# Mutations in a helical minibinder against a bacterial cell-wall amidase

The target was N-acetylmuramoyl-L-alanine amidase from Selenomonadaceae, shown here as what may be one domain of the protein. Enzymes of this class cut the bond between the sugar and peptide parts of peptidoglycan. The binder was a 94-residue helical minibinder.

Target sequence: MLDDTSNRDVTKKIIVHHTGNKTDVDMTARDIHLLHKYDFEWAGIGYHYVIRKDGLIERGRPETMKGAHSYGHNGDSIGIALSGNFDLADPTEYQMRSLMMLSAYLADKYDLELDDKGTLFGHRDMNDTRCPGDNLYNRLDFVRNYA

Starting binder sequence: MSLFDFFLEFEDEFDEDDYGEFFRVNFKHNAEALAKLIEKVIKAVKENKISDEKARKGIKYLEKAIEEIPDDDPSILIELLGLLGILKRLLRKR

Modelled complex:
């Protein structure tokens, strides 16, 4: 699939992913960039942000670009990936706090309401996938209702 | 005097330039203190210990203080902006 890196002119939603490797590995943004660039032959990392298991937020693809993270939805969304496999493990408390902070920041920046069911999604809400894993997906309401 | 007390109570004795200087000196190199202040303001609003009007006025000073934080660590900056976003959302919903 060709990777369209043109600018994204509108942001309507946030889509949450896990890296979803065979093990619950703590992928770095650089690890993902190399995977997407050389194994998938994309321009580079498809996510805009990566949240490490200790809660560190790493920048991915520039926020103004279309991502490569959700077929049909890259033109109007921000992609956030949490490192790990959340069918195998729970997201850490640090990851959930960082997801809450990042989501609140993006919602303020783009005039989104997090408790609106049309704003914050798991990848499976958009495409036919198990991403972001049941253990993360089932926690997204905590992010929507934090305030 | 705590920074929270200064934020809430001390506005009558300074003009806006003096207030900005106080924030610059106290938060320029201490993002952790600023995060704790915003957390305390959020809690105070939820508990009705501070009026929504005073909290909304305070947002301008918090924004100025965040502008003084270096943007070379995205995790720290996003935490501050996220906390501010939570406060803004809380006040919009009331």
């Amino acid at each position: 699939m060709l990777d369209d890196t043109s600018n994204r002119d509108v942001t309507k939603k946030i889509i949450v992913h896990h890296t979803g490797n065979k093990t619950d590995v703590d992928m770095t943004a650089r690890d993902i960039h190399l995977l997407h660039k050389y194994d998938f032959e994309w321009a580079g990392i498809g996510y805009h942000y990566v949240i490490r298991k200790d809660g560190l937020i790493e920048r991915g693809r520039p926020e103004t670009m279309k991502g490569a993270h959700s077929y049909g939805h890259n033109g109007d969304s921000i992609g956030i990936a949490l490192s790990g496999n959340f069918d195998l493990a729970d997201p850490t408390e640090y990851q959930m706090r960082s997801l809450m902070m990042l989501s609140a920041y993006l919602a303020d920046k783009y005039d989104l309401e997090l408790d609106d069911k049309g704003t914050l999604f798991g990848h499976r809400d958009m495409n036919d996938t198990r991403c972001p894993g049941d253990n993360l997906y089932n926690r997204l309401d905590f992010v929507r209702n934090y305030a | 005097m705590s920074l929270f007390d200064f934020f809430l109570e001390f506005e009558d004795e300074f003009d806006e330039d003096d207030y900005g200087e106080f924030f610059r000196v106290n938060f320029k190199h201490n993002a952790e203190a600023l995060a704790k202040l915003i957390e305390k303001v959020i809690k105070a609003v939820k508990e009705n210990k501070i009026s929504d009007e005073k909290a909304r006025k305070g947002i301008k000073y918090l924004e100025k203080a965040i502008e003084e934080i270096p943007d070379d660590d995205p995790s720290i900056l996003i935490e501050l902006l996220g906390l501010l976003g939570i406060l803004k959302r809380l006040l919009r919903k009331r």

Both the structures and the outcomes below were computed, with each candidate judged on its modelled interface; nothing was measured in a laboratory.

## The site

The modelled site on the target combined three surfaces. A helix offered Arg97, Met101, Leu102, Ala104, Tyr105 and Asp108. Neighbouring strands offered Tyr49, Gly55, Leu56, Ile57 and Arg59. Loops added Glu113, Asp115, Tyr146 and Ala147. The site was therefore greasy in the middle, with acidic residues on one side and arginines on another.

The binder met it mostly through its helix 5. Ile78, Leu81, Leu83 and Ile86 supplied nonpolar contacts, Lys88, Arg89, Arg92 and Lys93 faced target acids, and Glu79, with Glu39 from helix 3, paired with target Arg97. Each candidate below was compared with the reference, meaning the best design so far.

## Tyrosine in place of Arg89

Arg89, on helix 5, formed a salt bridge with target Asp115, hydrogen-bonded to the backbone of Arg144 and lay against Ala147. Introducing tyrosine in place of Arg89 gave no predicted shift in binding, and the reference was kept. Tyr89 hydrogen-bonded to Asp115 and still touched Ala147. Its polar, aromatic side chain probably made up for the lost charge.

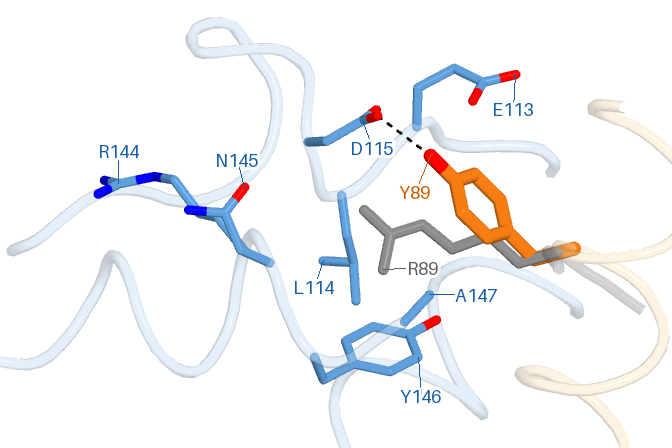
Close-up of tyrosine in place of Arg89, with the old side chain gray, the new one orange and target residues, including Asp115, Arg144 and Ala147, blue. Each close-up shows one of several predicted models, with close polar atoms joined by dashes; the description keeps to bonds found in a majority of the models.

## Valine in place of Ile59

Ile59, on helix 4, had no steady contact with the target. The verdict on valine in place of Ile59 was unchanged predicted binding, so the reference stood. Val59 made no steady contact either. A small trim between two nonpolar side chains away from the interface would be expected to matter little.

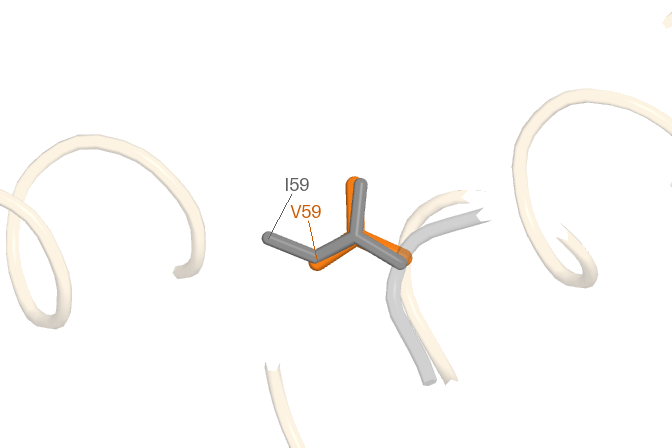
Close-up of valine in place of Ile59, with no target residue close enough to be drawn.

## Lysine in place of Ile86

Ile86, on helix 5, sat against target Met101, Ala104, Tyr146 and Ala147. In summary, lysine in place of Ile86 was a large predicted setback, and the mutation was dropped. The model no longer placed the binder reliably, so no new contacts can be described. The likely reason is that a charged side chain suited this largely nonpolar patch poorly.

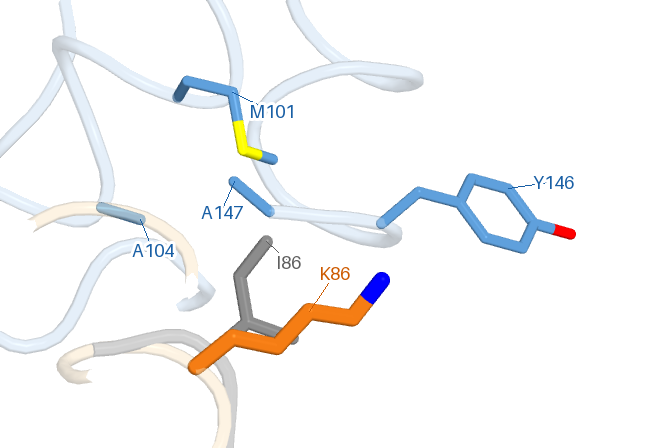
Close-up of lysine in place of Ile86, with target Met101, Ala104, Tyr146 and Ala147.

## Isoleucine in place of Leu83 and valine in place of Ile86

Leu83 touched target Met101, while Ile86 covered Met101, Ala104, Tyr146 and Ala147. Introducing the two mutations together gave a steep decline in predicted binding, and the reference was retained. No dependable pose emerged. Both replacements were still nonpolar, so the loss may reflect altered size and shape, but the pair cannot show which position was responsible.

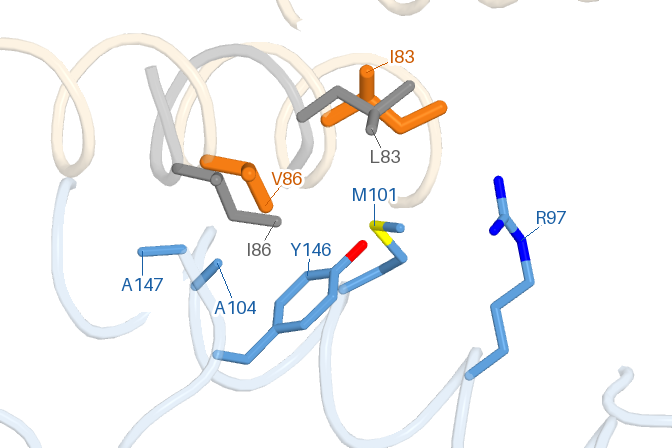
Close-up of isoleucine in place of Leu83 and valine in place of Ile86, with target Arg97, Met101, Ala104, Tyr146 and Ala147.

## Methionine in place of Arg89

Arg89 still held its salt bridge with target Asp115, its hydrogen bond to the Arg144 backbone and its contact with Ala147. The verdict on methionine in place of Arg89 was unchanged predicted binding, and arginine stayed in the reference. Met89 gave up those contacts and rested on target Leu114 instead. A nonpolar contact plausibly offset the lost polar ones.

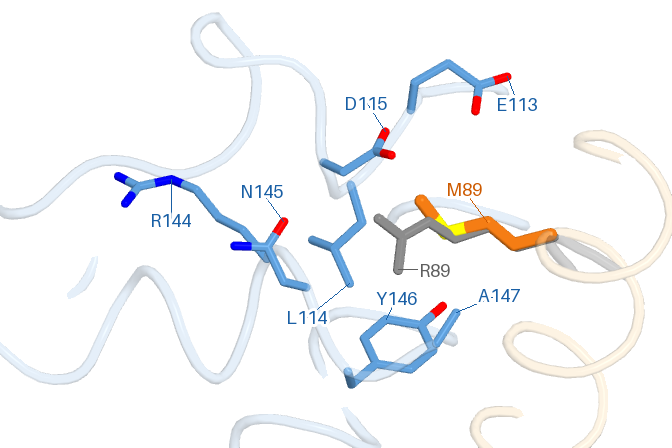
Close-up of methionine in place of Arg89, with target Glu113, Leu114, Asp115, Arg144, Asn145, Tyr146 and Ala147.

## Asparagine in place of Lys46 and glutamate in place of Arg89

Lys46, on helix 3, made only marginal contact with target Ala147. Arg89 carried the salt bridge with Asp115 and the contacts beside it. In summary, this pair was a large predicted setback, and neither mutation was carried forward. The binder had no reliable modelled placement. Glutamate at position 89 would put negative charge near target Asp115, a likely source of repulsion, though the contribution of Asn46 was not separated.

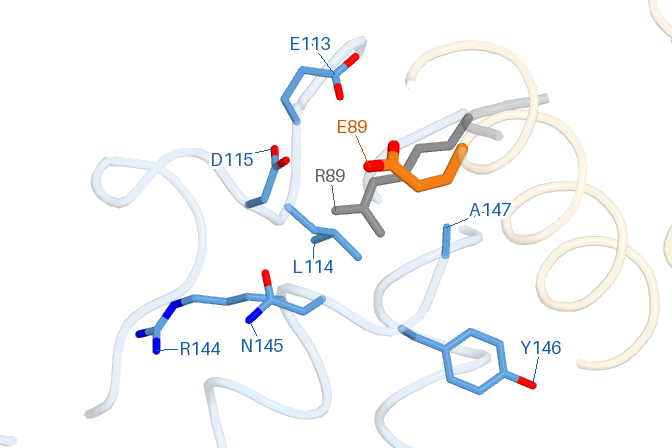
Close-up of glutamate in place of Arg89, laid onto the earlier design's pose, with target residues including Glu113, Asp115 and Tyr146.

## Tryptophan in place of Ser75 and methionine in place of Gly82

Ser75, near the start of helix 5, hydrogen-bonded to the backbone of target Ile57. Gly82, farther along the helix, only grazed Met101, Ala104 and Tyr105. Introducing both mutations gave a steep decline in predicted binding, and the reference was unchanged. The model settled on no trustworthy pose. Both new side chains were much larger, so crowding is a reasonable inference, but either could have caused it.

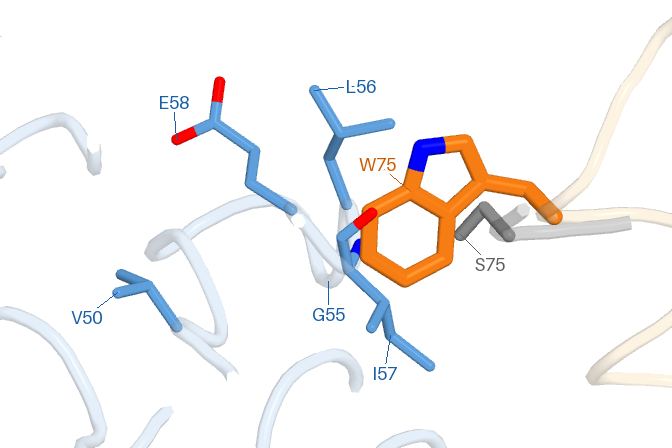
Close-up of tryptophan in place of Ser75, laid onto the earlier design's pose, with target Val50, Gly55, Leu56, Ile57 and Glu58.

## Glutamate in place of Gly85 and phenylalanine in place of Arg92

Gly85, on helix 5, came only lightly near target Ala104 and Asp108. Arg92, toward the end of that helix, formed a salt bridge with Glu113. The verdict on the pair was strongly reduced predicted binding, and both mutations were discarded. No firm pose was recovered. Glutamate would bring negative charge toward Asp108 while phenylalanine would remove a positive partner for Glu113; their shares cannot be divided.

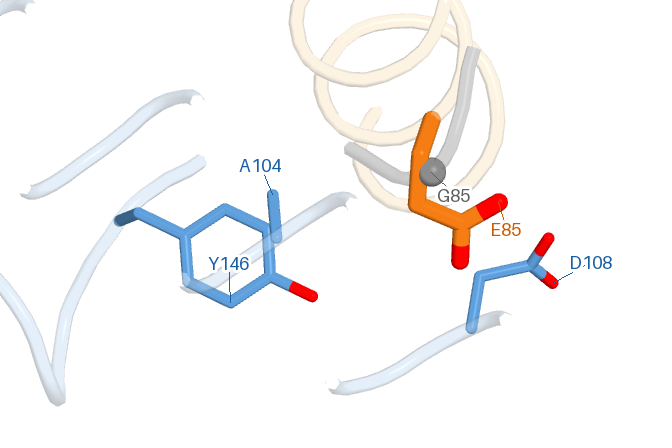
Close-up of glutamate in place of Gly85, with target Ala104, Asp108 and Tyr146.

## Alanine in place of Gly85

Gly85 again started with only light contact to target Ala104 and Asp108. In summary, alanine in place of Gly85 was a predicted improvement, and it was carried forward into a new reference. Ala85 now lay firmly against both residues. Arg89 added a salt bridge with Glu113 and contact with Tyr146, while Ile86 lost its contacts with Ala104 and Ala147. A small methyl group probably filled space that glycine had left open.

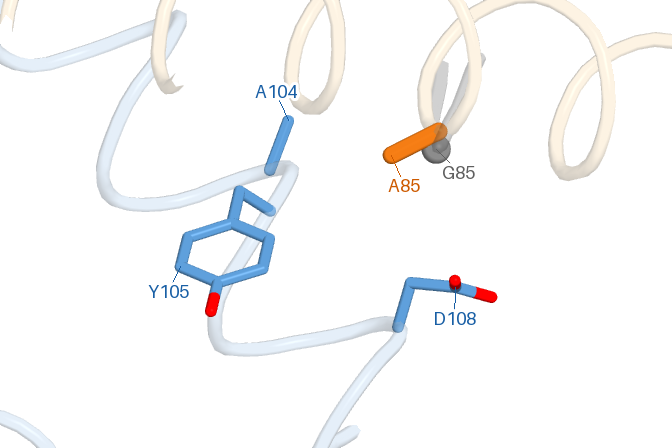
Close-up of alanine in place of Gly85, with target Ala104, Tyr105 and Asp108.

## Valine in place of Leu81 and alanine in place of Leu83

In the new reference, Leu81 rested on target Tyr105 and Leu83 on Met101. Introducing the two mutations together gave a steep decline in predicted binding, and both leucines were kept. The binder's placement became unreliable. Each replacement was smaller, so lost nonpolar coverage is the likely explanation, without showing which leucine mattered more.

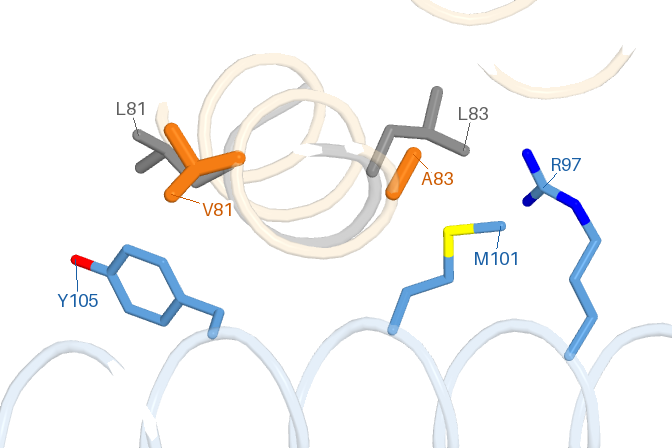
Close-up of valine in place of Leu81 and alanine in place of Leu83, with target Arg97, Met101 and Tyr105.

## Alanine in place of Ile86

With Ala85 present, Ile86 touched target Met101 and Tyr146. The verdict on alanine in place of Ile86 was reduced predicted binding, and isoleucine remained. Ala86 kept Tyr146 but lost Met101. Nearby, Arg89 gave up its salt bridge with Glu113 and its contacts with Tyr146 and Ala147, though it gained hydrogen bonds to the backbones of Arg144 and Tyr146. The shorter side chain probably covered too little nonpolar surface.

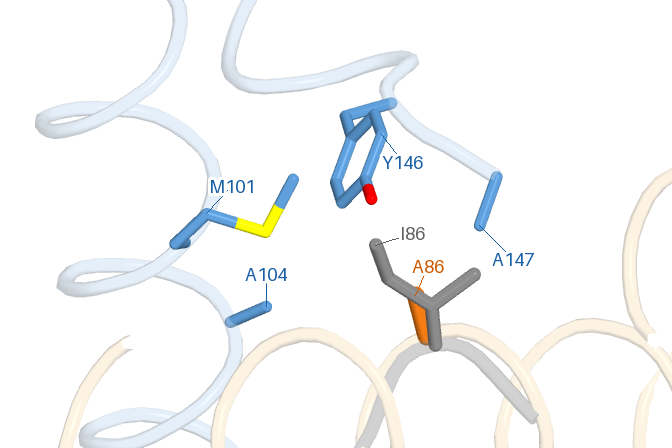
Close-up of alanine in place of Ile86, with target Met101, Ala104, Tyr146 and Ala147.

## Isoleucine in place of Leu77 and tyrosine in place of Arg89

Leu77, on helix 5, brushed target Arg59. Arg89 now bridged to both Glu113 and Asp115 and lay against Tyr146 and Ala147. In summary, the pair was a predicted setback, and neither mutation was adopted. Ile77 had no steady contact, while Tyr89 kept a hydrogen bond to Asp115 and touched Tyr146 and Ala147, but lost the link to Glu113. That lost charge pairing may have contributed, although the change at position 77 was not tested alone.

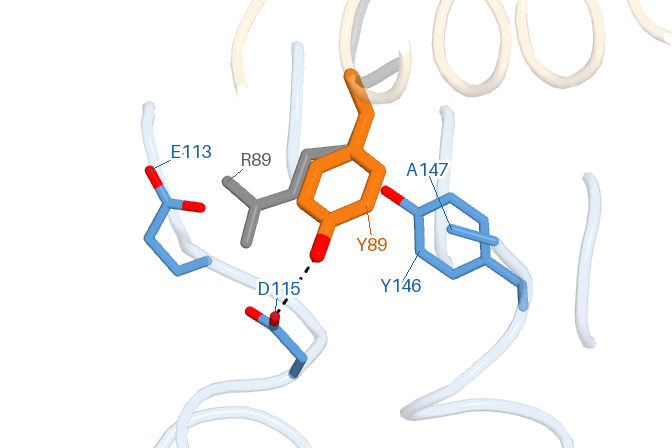
Close-up of tyrosine in place of Arg89, with target Glu113, Asp115, Tyr146 and Ala147.

## Methionine in place of Phe4 and threonine in place of Ser75

Phe4, on helix 1, had no steady target contact. Ser75 hydrogen-bonded to the backbone of target Ile57 and touched that residue. Introducing both mutations gave an improvement in predicted binding, and the pair was carried forward into a new reference. Met4 still made no steady contact. Thr75 kept the hydrogen bond and lay against Leu56. Its added methyl group is a plausible source of the gain, but a contribution from Met4 cannot be excluded.

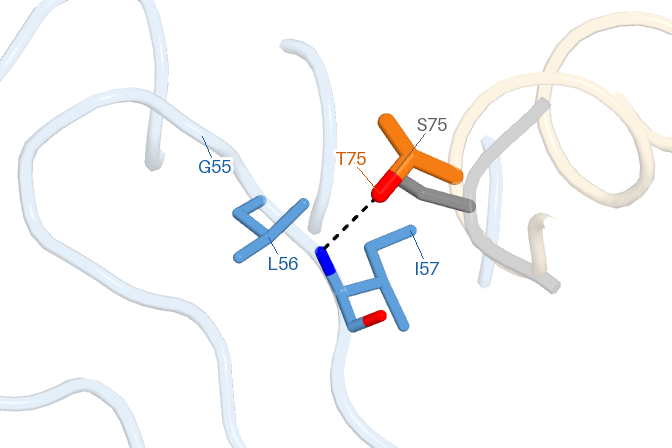
Close-up of threonine in place of Ser75, with target Gly55, Leu56 and Ile57.

## Tyrosine in place of Phe7

Phe7, on helix 1, lay away from the target and made no steady contact. The verdict on tyrosine in place of Phe7 was unchanged predicted binding, and phenylalanine was kept. Tyr7 made no steady contact either. The two side chains are similar aromatics, so a small effect at this distance is unsurprising.

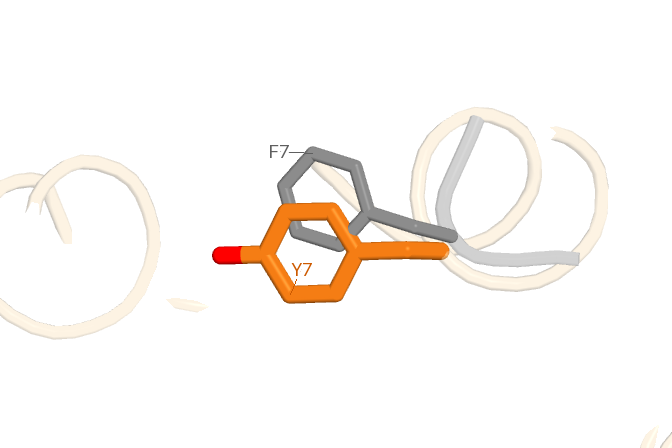
Close-up of tyrosine in place of Phe7, with no target residue close enough to be drawn.

## Lysine in place of Ile86, alongside Ala85 and Thr75

This mutation was now tested in the updated reference, where Ile86 touched target Met101 and Tyr146. In summary, lysine in place of Ile86 was a large predicted setback, and isoleucine stayed. Lys86 touched Tyr146 and Ala147 but not Met101. Ile78 gained contact with Met101 and Lys93 gained a salt bridge with Asp115, yet neither compensated. The cost of placing charge in a mostly nonpolar setting is the likely reason.

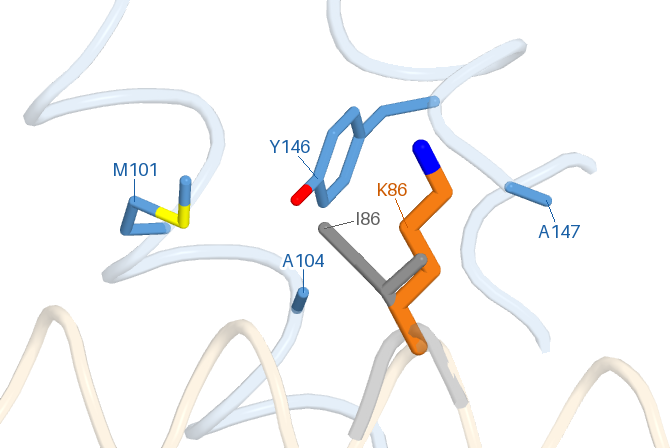
Close-up of lysine in place of Ile86, with target Met101, Ala104, Tyr146 and Ala147.

## Leucine in place of Pro74

Pro74, at the start of helix 5, lay against target Arg59. Introducing leucine in its place gave no predicted shift in binding, and proline was retained. Leu74 reached more of the target, touching Tyr49, Ile57, Glu58 and Arg59. Ile78 gained Met101 and Tyr105 but lost Tyr49. The contacts do not explain why this broader coverage brought no gain.

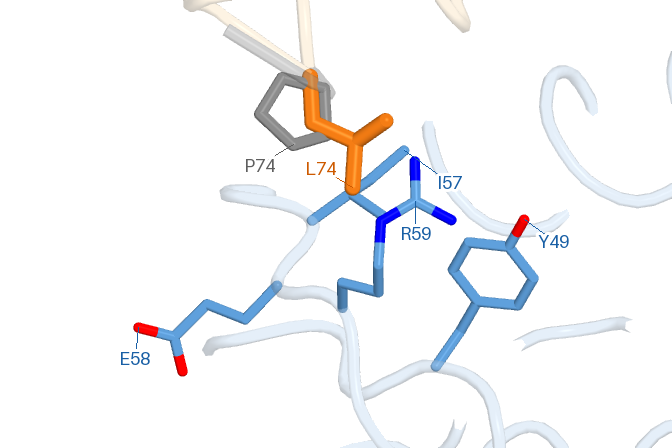
Close-up of leucine in place of Pro74, with target Tyr49, Ile57, Glu58 and Arg59.

## Glutamate in place of Asp71

Asp71, in the loop before helix 5, formed a salt bridge with target Arg59. The verdict on glutamate in place of Asp71 was unchanged predicted binding, and aspartate remained. Glu71 kept the negative charge but made no steady contact. Pro74 gained Ile57 and Ile78 gained Met101, which may have balanced the lost salt bridge.

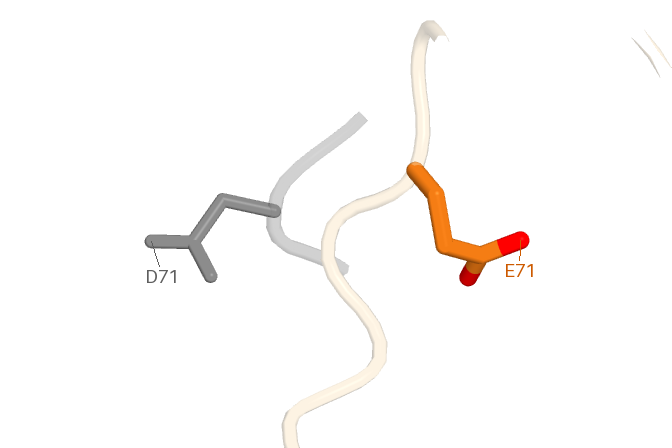
Close-up of glutamate in place of Asp71, with the old binder laid onto the new pose and no target residue close enough to be drawn.

## Valine in place of Thr75

Thr75 touched target Leu56 and hydrogen-bonded to the backbone of Ile57. In summary, valine in place of Thr75 was a large predicted setback, and threonine was kept. Val75 touched Ile57 but could not make the side-chain hydrogen bond. Contacts nearby also shifted: Ile78 lost Ile57, and Lys88 lost its contact with Asp108. Because valine is close to threonine in size, the missing hydroxyl group is the likeliest cause.

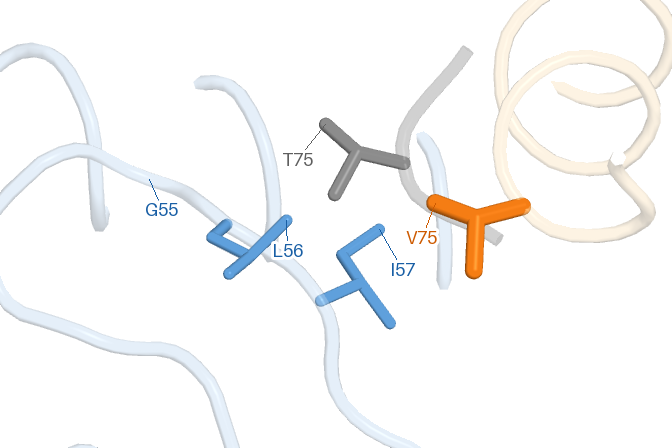
Close-up of valine in place of Thr75, with target Gly55, Leu56 and Ile57.

## The resulting design

The overall best design carried alanine in place of Gly85, methionine in place of Phe4 and threonine in place of Ser75. Its predicted binding was far better than that of the starting design, and its modelled interface was confident.

Final binder sequence: MSLMDFFLEFEDEFDEDDYGEFFRVNFKHNAEALAKLIEKVIKAVKENKISDEKARKGIKYLEKAIEEIPDDDPTILIELLGLLAILKRLLRKR

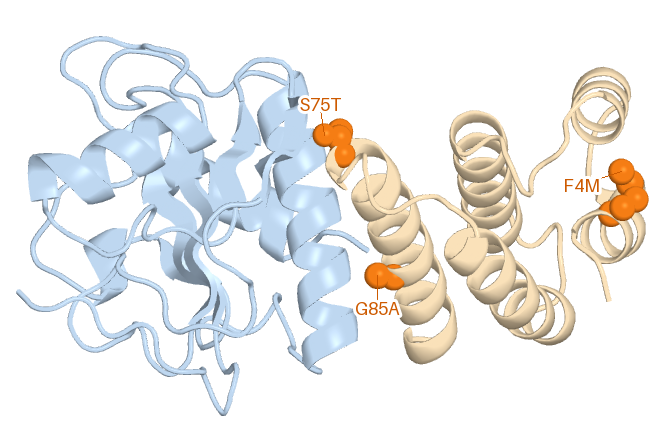
The whole final complex, with the target pale blue, the binder pale orange and the side chains that differ from the start shown as orange spheres.

## What this target wants from a binder

The predictions favored a helix that presents a nonpolar face to the target's Met101, Tyr105 and Tyr146. Position 86 was the clearest case: isoleucine outperformed alanine and, in two backgrounds, lysine. Leucines at 81 and 83 also appear worth keeping, although they were altered only in combinations.

Position 75 favored a small side chain with a hydroxyl group, able to hydrogen-bond to the backbone of Ile57. Threonine looked best, with the doubt that it arrived together with Met4; losing the hydroxyl to valine was costly. Position 85 favored alanine over glycine, while the poor result with glutamate there is clouded by the simultaneous loss of Arg92.

Near Glu113 and Asp115, positive side chains are sensible partners. Position 89 nevertheless tolerated tyrosine or methionine in the starting design, so arginine was not strictly required there. Glutamate at 89 is best avoided, though it was tested only alongside Asn46. Positions 71 and 74 were tolerant of the single changes tried, as were positions 7 and 59, away from the interface.

Overall, the predictions favor small, well-fitted additions along this helix, and they advise against placing charge in its nonpolar center or giving up the hydrogen bond at position 75.